Mutating a nanobody against an EthD domain-containing protein

The target was an EthD domain-containing protein from Alphaproteobacteria.

Target sequence: MSASYIVRYHGTAPDPTAFVDHYRNSHAPILQRFPGIGSLVLHKGADFTDPFPVNPGGNLLIAEMTFDDLPSLNAALASSARADARDDFREFPAFDGEVTHQAFVSERLF

Starting nanobody: EVQLVESGGGVVQPGGSLRLSCVASRISISLLRPAWYRQTPGNQRDWLATITARGRTQYADSVKGRFTVSRDNAKNTVYLQMNSLRPEDTALYYCRDQIYNYWGQGTLVTVSS

Predicted structure:
């Protein structure tokens, strides 16, 4: 089983393009230095059409980082690159909402 | 525990000016991304302004050109300078940190003749 570290940006940004650009250009290069990181996928909120009633999500952005296992994920969170990522959070453009962090143990089913 | 405490609210006439302060305790504001919000009765809180650690600012269209957010790290304080105040600026004003989600208790601004 692999492990994932998921950061959810639930809310809105006054300038969504500038927010994502900061993530891509400043934050992501820092995350790439996380020891043991396998990938980073940035999920941008998108409009969709579902013929059935659903409760739409409110996330501007979801960042998904993958690791070989939970010990590798925890080692990355303890790294100096993680500290640099926390420091960069002070330079993001305005965001009106909540940011949550969660670790997952991941299983591919197909 | 971390606290954000707003002050400087009061009663002012239309066209007047007021400066709000937000003092942080038990954390340095250099670690934060402070923002100002306001709330009128029966409505949700509206974002007004944000300032980054490097001093970059953003403003809501409703206050751009009239309000200025600034910071003084030595005093552990964030300011909102409000100029050309209008009756619709009457609200409870909140300081917030957009990284760790700390909120102040609010300071009341009343703009009336």
């Amino acid at each position: 089983m692999s492990a994932s570290y998921i950061v959810r940006y639930h809310g809105t940004a006054p300038d969504p393009t500038a927010f994502v650009d900061h993530y891509r250009n400043s934050h992501a290069p820092i995350l790439q230095r996380f020891p043991g990181i396998g990938s980073l996928v940035l999920h941008k909120g998108a409009d969709f059409t579902d013929p059935f009633p659903v409760n739409p999500g409110g996330n501007l952005l979801i960042a998904e980082m993958t690791f070989d296992d939970l010990p590798s994920l925890n080692a990355a969170l303890a790294s100096s690159a993680r500290a640099d990522a926390r420091d960069d959070f002070r330079e993001f453009p305005a965001f009106d909402g909540e940011v949550t962090h969660q670790a997952f143990v991941s299983e591919r089913l197909f | 525990e971390v606290q954000l405490v707003e002050s400087g609210g009061g009663v002012v006439q239309p066209g007047g000016s007021l400066r709000l302060s937000c003092v942080a305790s038990r954390i340095s504001i250099s670690l934060l991304r402070p923002a100002w919000y306001r709330q009128t009765p029966g409505n949700q809180r509206d974002w007004l302004a944000t300032i980054t650690a490097r001093g970059r600012t953003q403003y809501a269209d409703s206050v751009k050109g009239r309000f200025t957010v600034s910071r003084d790290n030595a005093k552990n304080t964030v300011y909102l300078q409000m100029n050309s105040l209008r009756p619709e600026d009457t609200a409870l004003y909140y300081c917030r940190d957009q990284i760790y989600n700390y909120w102040g208790q609010g300071t009341l601004v009343t703009v009336s003749s």

All structures and outcomes here were computed, so each change in binding is a prediction rather than a measurement.

1. Arg33→Asp + Arg54→His, made in the starting nanobody, was predicted to be very harmful. In CDR1, Arg33 had hydrogen-bonded to the backbone of target Phe89 and Phe92 and rested against Phe92. In CDR2, Arg54 had lain against target Glu91 and bonded to it through its own backbone. The mutant could not be placed reliably on the target. Aspartate cannot donate arginine's hydrogen bonds and may sit poorly beside a phenylalanine, but either mutation could have been responsible.

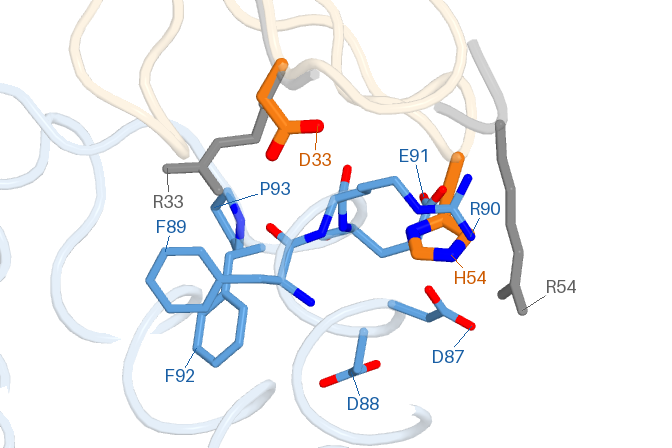
Arg33→Asp + Arg54→His overlaid on the earlier pose, with old side chains in gray, new ones in orange and target residues, including Phe89, Glu91 and Phe92, in blue. The close-ups each come from a single predicted structure, whose polar contacts are dashed; some don't hold up in repeat predictions, and the text doesn't count them.

2. Ser30→Gln + Thr52→Lys was strongly disfavored by the calculation. The backbone of Ser30 in CDR1 had bonded to target Arg90, while Thr52 in CDR2 had touched and hydrogen-bonded to target Glu91. A lysine near that glutamate looks attractive on paper, yet no dependable binding mode emerged. One possibility is that position 52 had too little room for it.

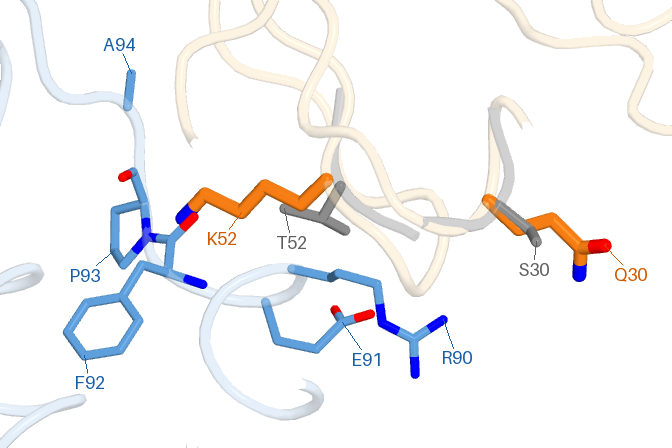
Ser30→Gln + Thr52→Lys superimposed on the earlier pose, near target Arg90, Glu91 and Phe92.

3. Gln58→Glu + Ile99→Val was predicted to do considerable harm. Gln58 in CDR2 had hydrogen-bonded to the backbone of target Ala94, and Ile99 in CDR3 had packed against target Phe89 and Arg90. One mutation added a charge with little change in shape, and the other removed a single carbon. The modelled complex was too uncertain to show why such modest changes cost so much.

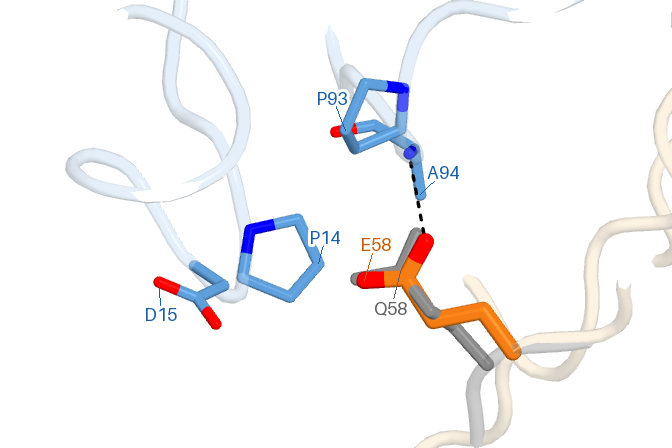
Gln58→Glu with target Pro14, Asp15, Pro93 and Ala94.

4. Leu31→Met + Leu32→Val came out as very harmful in the prediction. Both CDR1 leucines had only grazed target Arg90, and the mutant had no trustworthy placement. Such slight contacts do not explain the result, although the leucines might have helped shape the loop.

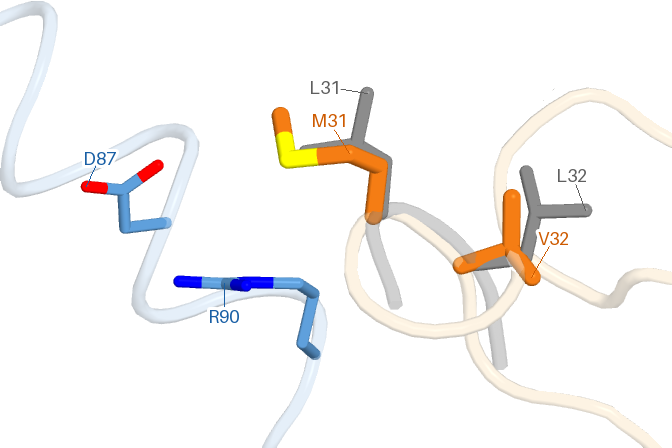
Leu31→Met + Leu32→Val beside target Asp87 and Arg90.

5. Leu32→Tyr + Ile99→Leu was heavily disfavored by the calculation. Tyrosine put a large ring at a position that had scarcely reached target Arg90, and leucine moved the branch point of the side chain lying against target Phe89 and Arg90. Without a credible model of the complex, neither could be singled out. The starting nanobody remained the current lead.

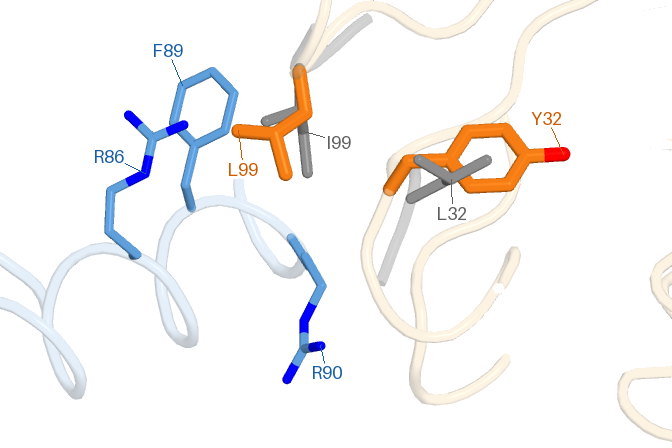
Leu32→Tyr + Ile99→Leu near target Arg86, Phe89 and Arg90.

6. Arg33→Leu + Ile99→Val was predicted to be helpful and became the current lead. Leu33 gave up arginine's hydrogen bonds to the target backbone and packed against target Arg90 and Phe92, while Val99 kept the contacts with target Phe89 and Arg90. Elsewhere in CDR3, binder Arg96 lost its salt bridge to target Asp96 but gained a bond to the backbone of target Phe95. Binder Gln98 added a bond to the backbone of target Pro93 and contact with Ala94. Leucine plausibly suited the nonpolar surface of a phenylalanine and an arginine's carbon chain. Valine had also been in the unsuccessful mutant 3, which hints at a role for leucine, but neither was tested alone.

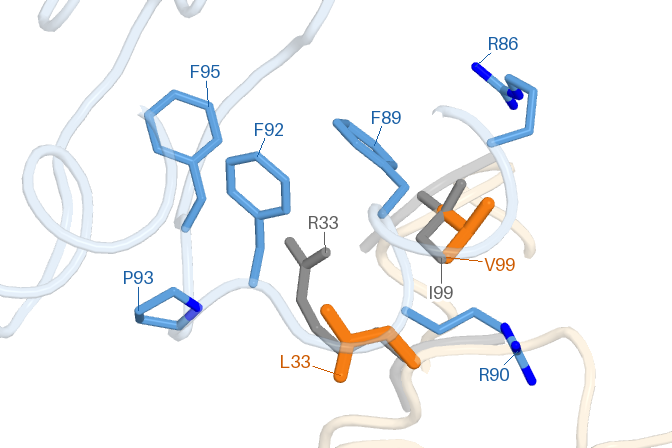
Arg33→Leu + Ile99→Val with target Phe89, Arg90 and Phe92.

7. Ser30→Arg + Thr52→Asp was predicted to be very harmful relative to the new lead. Arg30 kept the backbone bond to target Arg90, but Asp52 replaced threonine's hydrogen bond to target Glu91 with a nearby like charge. Binder Ala53 lost its backbone bond to target Arg90, and binder Arg54 lost its hold on Glu91. Repulsion probably pushed CDR2 away, and a new contact between framework Trp47 and target Asp96 did not make up for the losses.

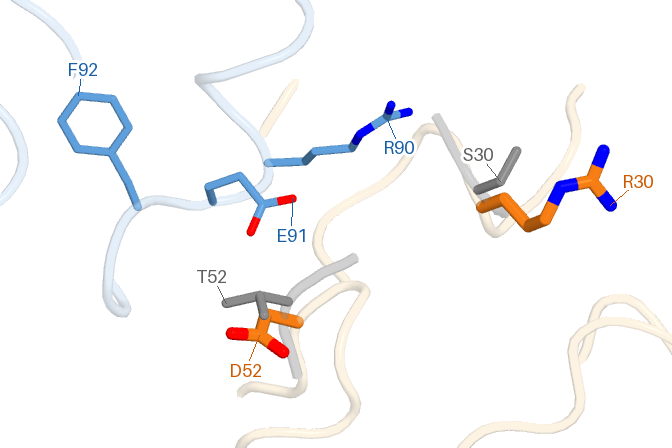
Ser30→Arg + Thr52→Asp beside target Arg90, Glu91 and Phe92.

8. Arg54→Lys + Gln58→Phe was strongly disfavored by the calculation, and no convincing complex formed. Lysine preserved the positive charge near target Glu91, whereas a phenylalanine side chain could not reproduce glutamine's hydrogen bond to the backbone of target Ala94. That makes position 58 the likelier culprit, though only by inference.

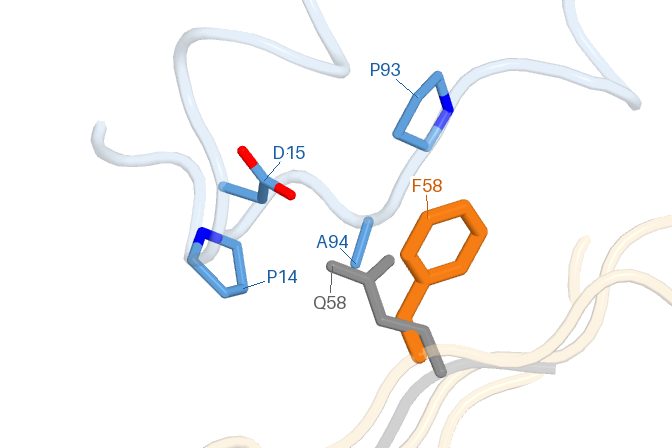
Gln58→Phe with target Pro14, Asp15, Pro93 and Ala94.

9. Leu32→Trp + Arg54→Ile was predicted to be highly harmful. Trp32 brushed target Arg90 just as leucine had, and Ile54 retained both the backbone bond and the packing with target Glu91. The contacts therefore offered no explanation. Removing a positive charge near the glutamate, or crowding CDR1, may have mattered.

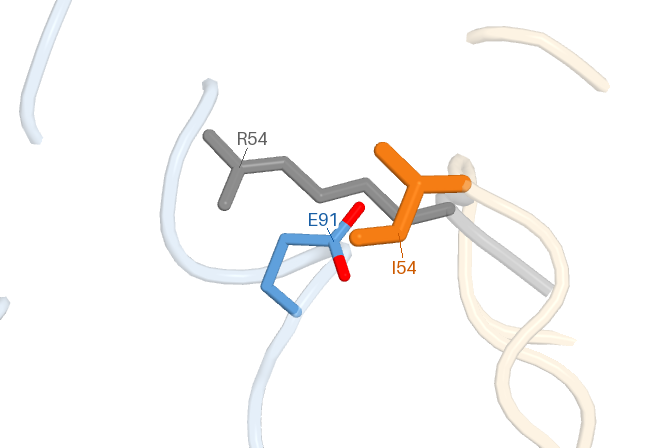
Arg54→Ile next to target Glu91.

10. Arg96→Leu + Tyr100→Ser, both in CDR3, was disfavored by a wide margin in the calculation. Binder Arg96 had hydrogen-bonded to the backbone of target Phe95 and Gly97, while Tyr100 had made only glancing contact with target Arg86. The mutant's placement was unreliable, but leucine has no side-chain donors, so losing those bonds is a reasonable suspect.

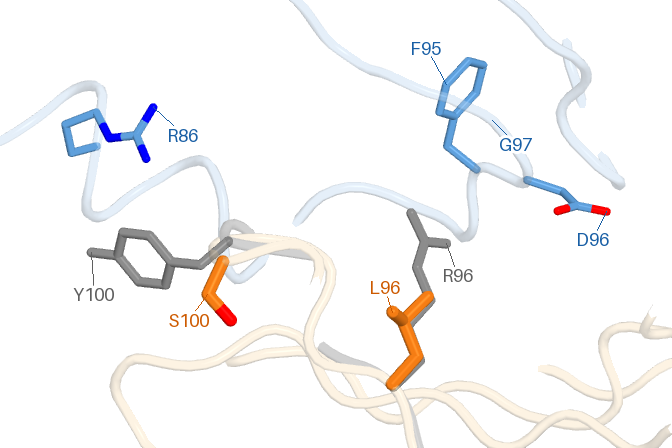
Arg96→Leu + Tyr100→Ser overlaid on the earlier pose, with target Arg86, Phe95, Asp96 and Gly97.

11. Thr52→Asn + Gln98→Trp was predicted to be severely harmful. Binder Gln98 had bonded to the backbone of target Pro93 and Phe95 while lying against Ala94 and Phe95. Tryptophan is much bulkier and lacks the amide's pairing of donor and acceptor, so it probably fitted badly. Asn52 may also have disturbed the contact with target Glu91, but the model was too uncertain to tell.

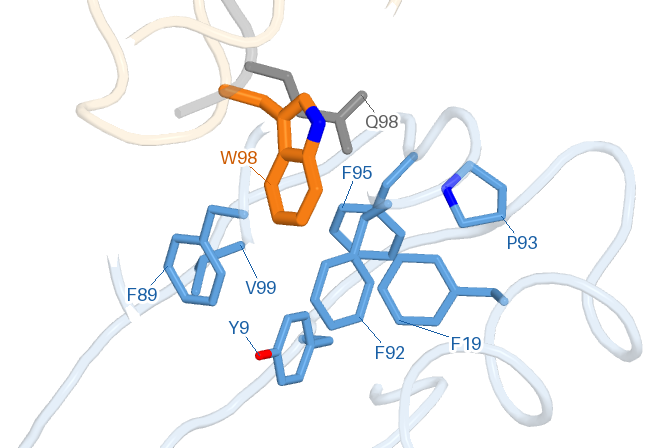
Gln98→Trp among target Phe89, Phe92, Pro93 and Phe95.

12. Ser30→Gln + Arg96→Tyr was predicted to be harmful, though less drastically. Gln30 kept the backbone bond to target Arg90. Tyr96 still bonded to the backbone of target Gly97 but no longer to Phe95. Binder Gln98 also gained a bond to Gly97, losing its bonds to target Pro93 and Phe95 and its contact with Ala94, while binder Trp47 picked up contact with target Asp96. The thinner hydrogen-bond network around CDR3 could account for the decline.

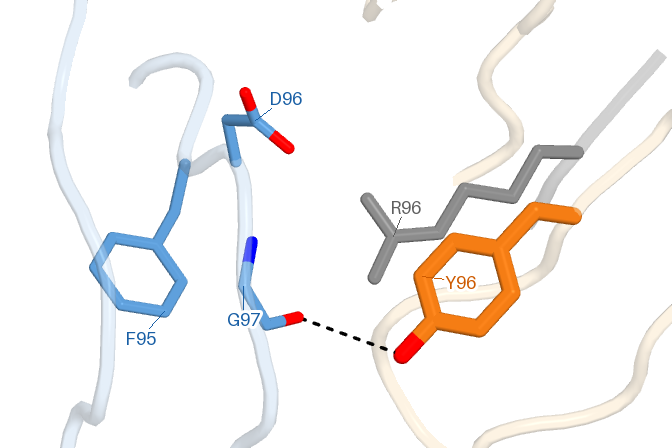
Arg96→Tyr alongside target Phe95, Asp96 and Gly97.

13. Leu31→Trp + Thr50→Gln was predicted to be harmless but brought no gain, so it was not carried forward. Trp31 stayed peripheral, skimming target Asp87 as well as Arg90. In CDR2, Gln50 preserved threonine's contact with target Ala94 and added a hydrogen bond to the backbone of target Phe92. An extra bond need not help, since polar groups must give up water to form it.

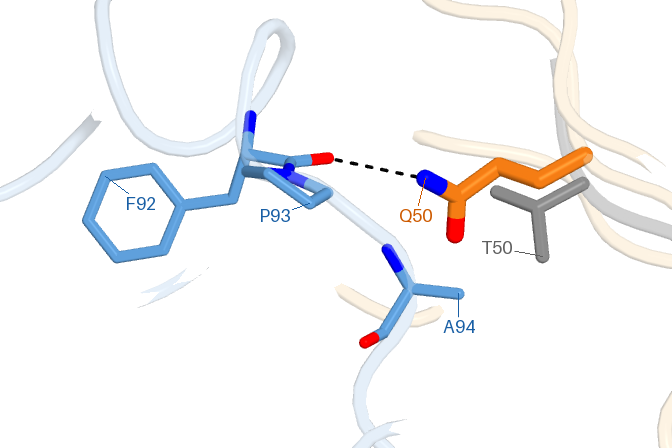
Thr50→Gln with target Phe92, Pro93 and Ala94.

14. Thr52→Ala + Gln58→Glu was favored by the calculation and became the current lead. Ala52 lost the hydrogen bond to target Glu91 but still touched that residue. Glu58 kept a hydrogen bond to the backbone of target Ala94 and now packed against Pro93 and Ala94. Between them in CDR2, Arg56 exchanged a salt bridge with target Glu91 for a bond to the backbone of target Phe92. The smaller residue at 52 may have let the loop settle more snugly. Gln58→Glu had also been in mutant 3, so its value may depend on its surroundings, and neither mutation can take sole credit.

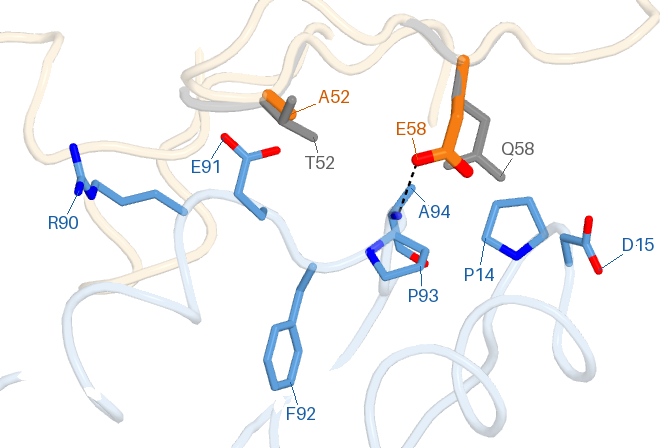
Thr52→Ala + Gln58→Glu near target Glu91, Phe92, Pro93 and Ala94.

15. Ser30→Gln + Glu58→Phe was predicted to be very harmful against that lead, and left no reliable binding mode. Ser30 had bonded to target Arg90 through its backbone, which glutamine had also managed in mutant 12. Phenylalanine, as in mutant 8, put a bulky ring where a polar residue had bonded to target Ala94. Both results argue against it, although neither isolated it.

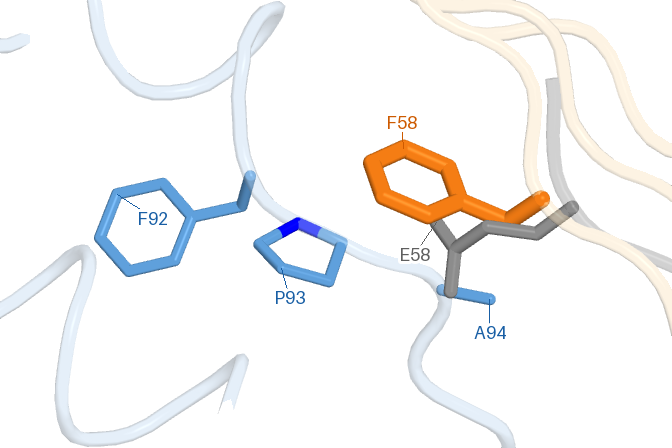
Glu58→Phe beside target Phe92, Pro93 and Ala94.

16. Ala53→Gly + Val99→Met was neutral in the calculation, leaving the current lead unchanged. Gly53 kept its backbone bonds to target Arg90 and Glu91 but lost alanine's packing against Arg90. Met99 covered target Phe89 and Arg90 as valine had, while binder Thr50 and Glu58 stopped packing against target Ala94. Position 53 seemed to act mainly through its backbone, unless the two mutations offset each other.

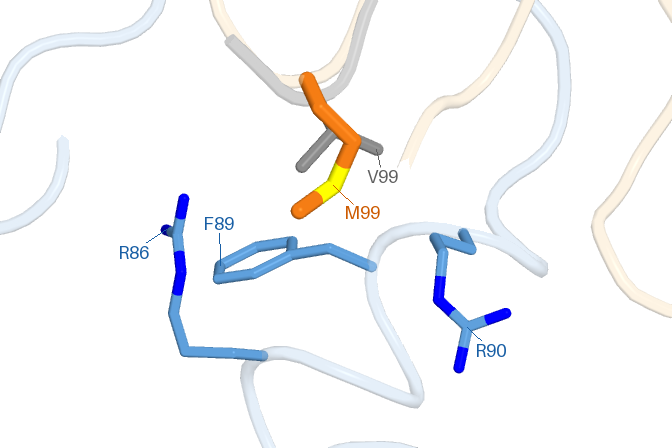
Val99→Met with target Arg86, Phe89 and Arg90.

17. Arg56→Glu + Tyr100→Phe was sharply disfavored by the calculation. Binder Arg56 had hydrogen-bonded to the backbone of target Glu91 and Phe92, whereas Tyr100 had hardly reached target Arg86. The new contacts could not be modelled with confidence. Reversing the charge at 56 removed side-chain donors and may have repelled target Glu91, which seems more serious than losing a peripheral hydroxyl.

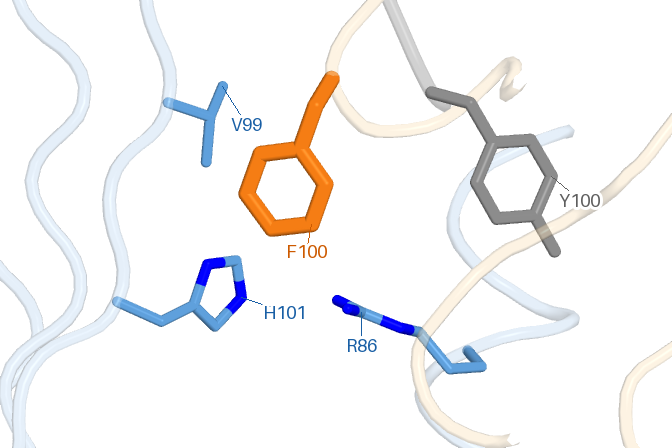
Tyr100→Phe near the target's Arg86, Val99 and His101.

18. Leu32→His + Thr50→Ser was predicted to be very harmful, with no well-defined complex. Serine removed a methyl group from a residue resting on target Ala94, and histidine replaced a leucine that only skimmed target Arg90. Every mutant that changed Leu32 fared badly, suggesting a structural role, though each carried a second mutation.

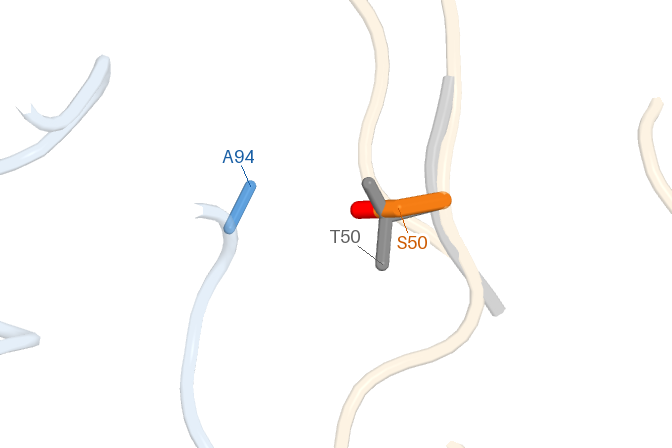
Thr50→Ser superimposed on the earlier pose, beside target Ala94.

The best design overall was mutant 14, carrying Arg33→Leu + Thr52→Ala + Gln58→Glu + Ile99→Val. The calculation strongly favored it over the starting nanobody, and its interface was predicted with moderate confidence.

Final nanobody: EVQLVESGGGVVQPGGSLRLSCVASRISISLLLPAWYRQTPGNQRDWLATIAARGRTEYADSVKGRFTVSRDNAKNTVYLQMNSLRPEDTALYYCRDQVYNYWGQGTLVTVSS

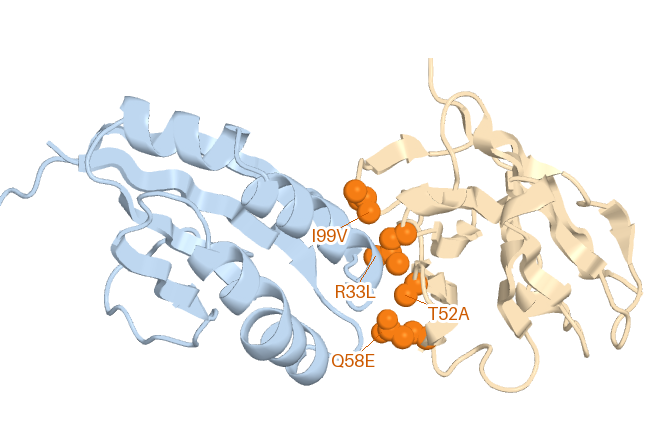
The whole final complex, with the target in pale blue, the binder in pale orange and the side chains that differ from the start as orange spheres.

Overall, the predictions favored a binder that followed the target from Phe89 to Gly97, combining nonpolar packing with hydrogen bonds to its backbone. Against target Phe89, Arg90 and Phe92, they favored aliphatic side chains, with leucine at binder position 33 and valine at 99. Methionine at 99 was tolerated in one pairing.

Along the target backbone, they favored polar partners: binder Arg56 for Glu91 and Phe92, Gln98 for Pro93 and Phe95, and Arg96 for Phe95 and Gly97. Both improvements gave up a salt bridge while gaining bonds to that backbone. In CDR2, the preferred combination was a small alanine at 52 with glutamate at 58. The backbones of binder residues 30, 53 and 54 held target Arg90 and Glu91, and binder Thr50 rested on Ala94. Framework Tyr37 met target Asp96, and Trp47 met target Pro14 and Ala94, though neither framework residue was varied.

The predictions disfavored mutants with acidic residues at binder positions 33, 52 or 56, lysine or asparagine at 52, phenylalanine at 58, or replacements of Arg96 or Gln98. Changes at Ser30, Leu32, Arg54 and Tyr100 also appeared only in disfavored mutants. Because all mutations came in pairs, these preferences are firmer for the combinations than for any single residue.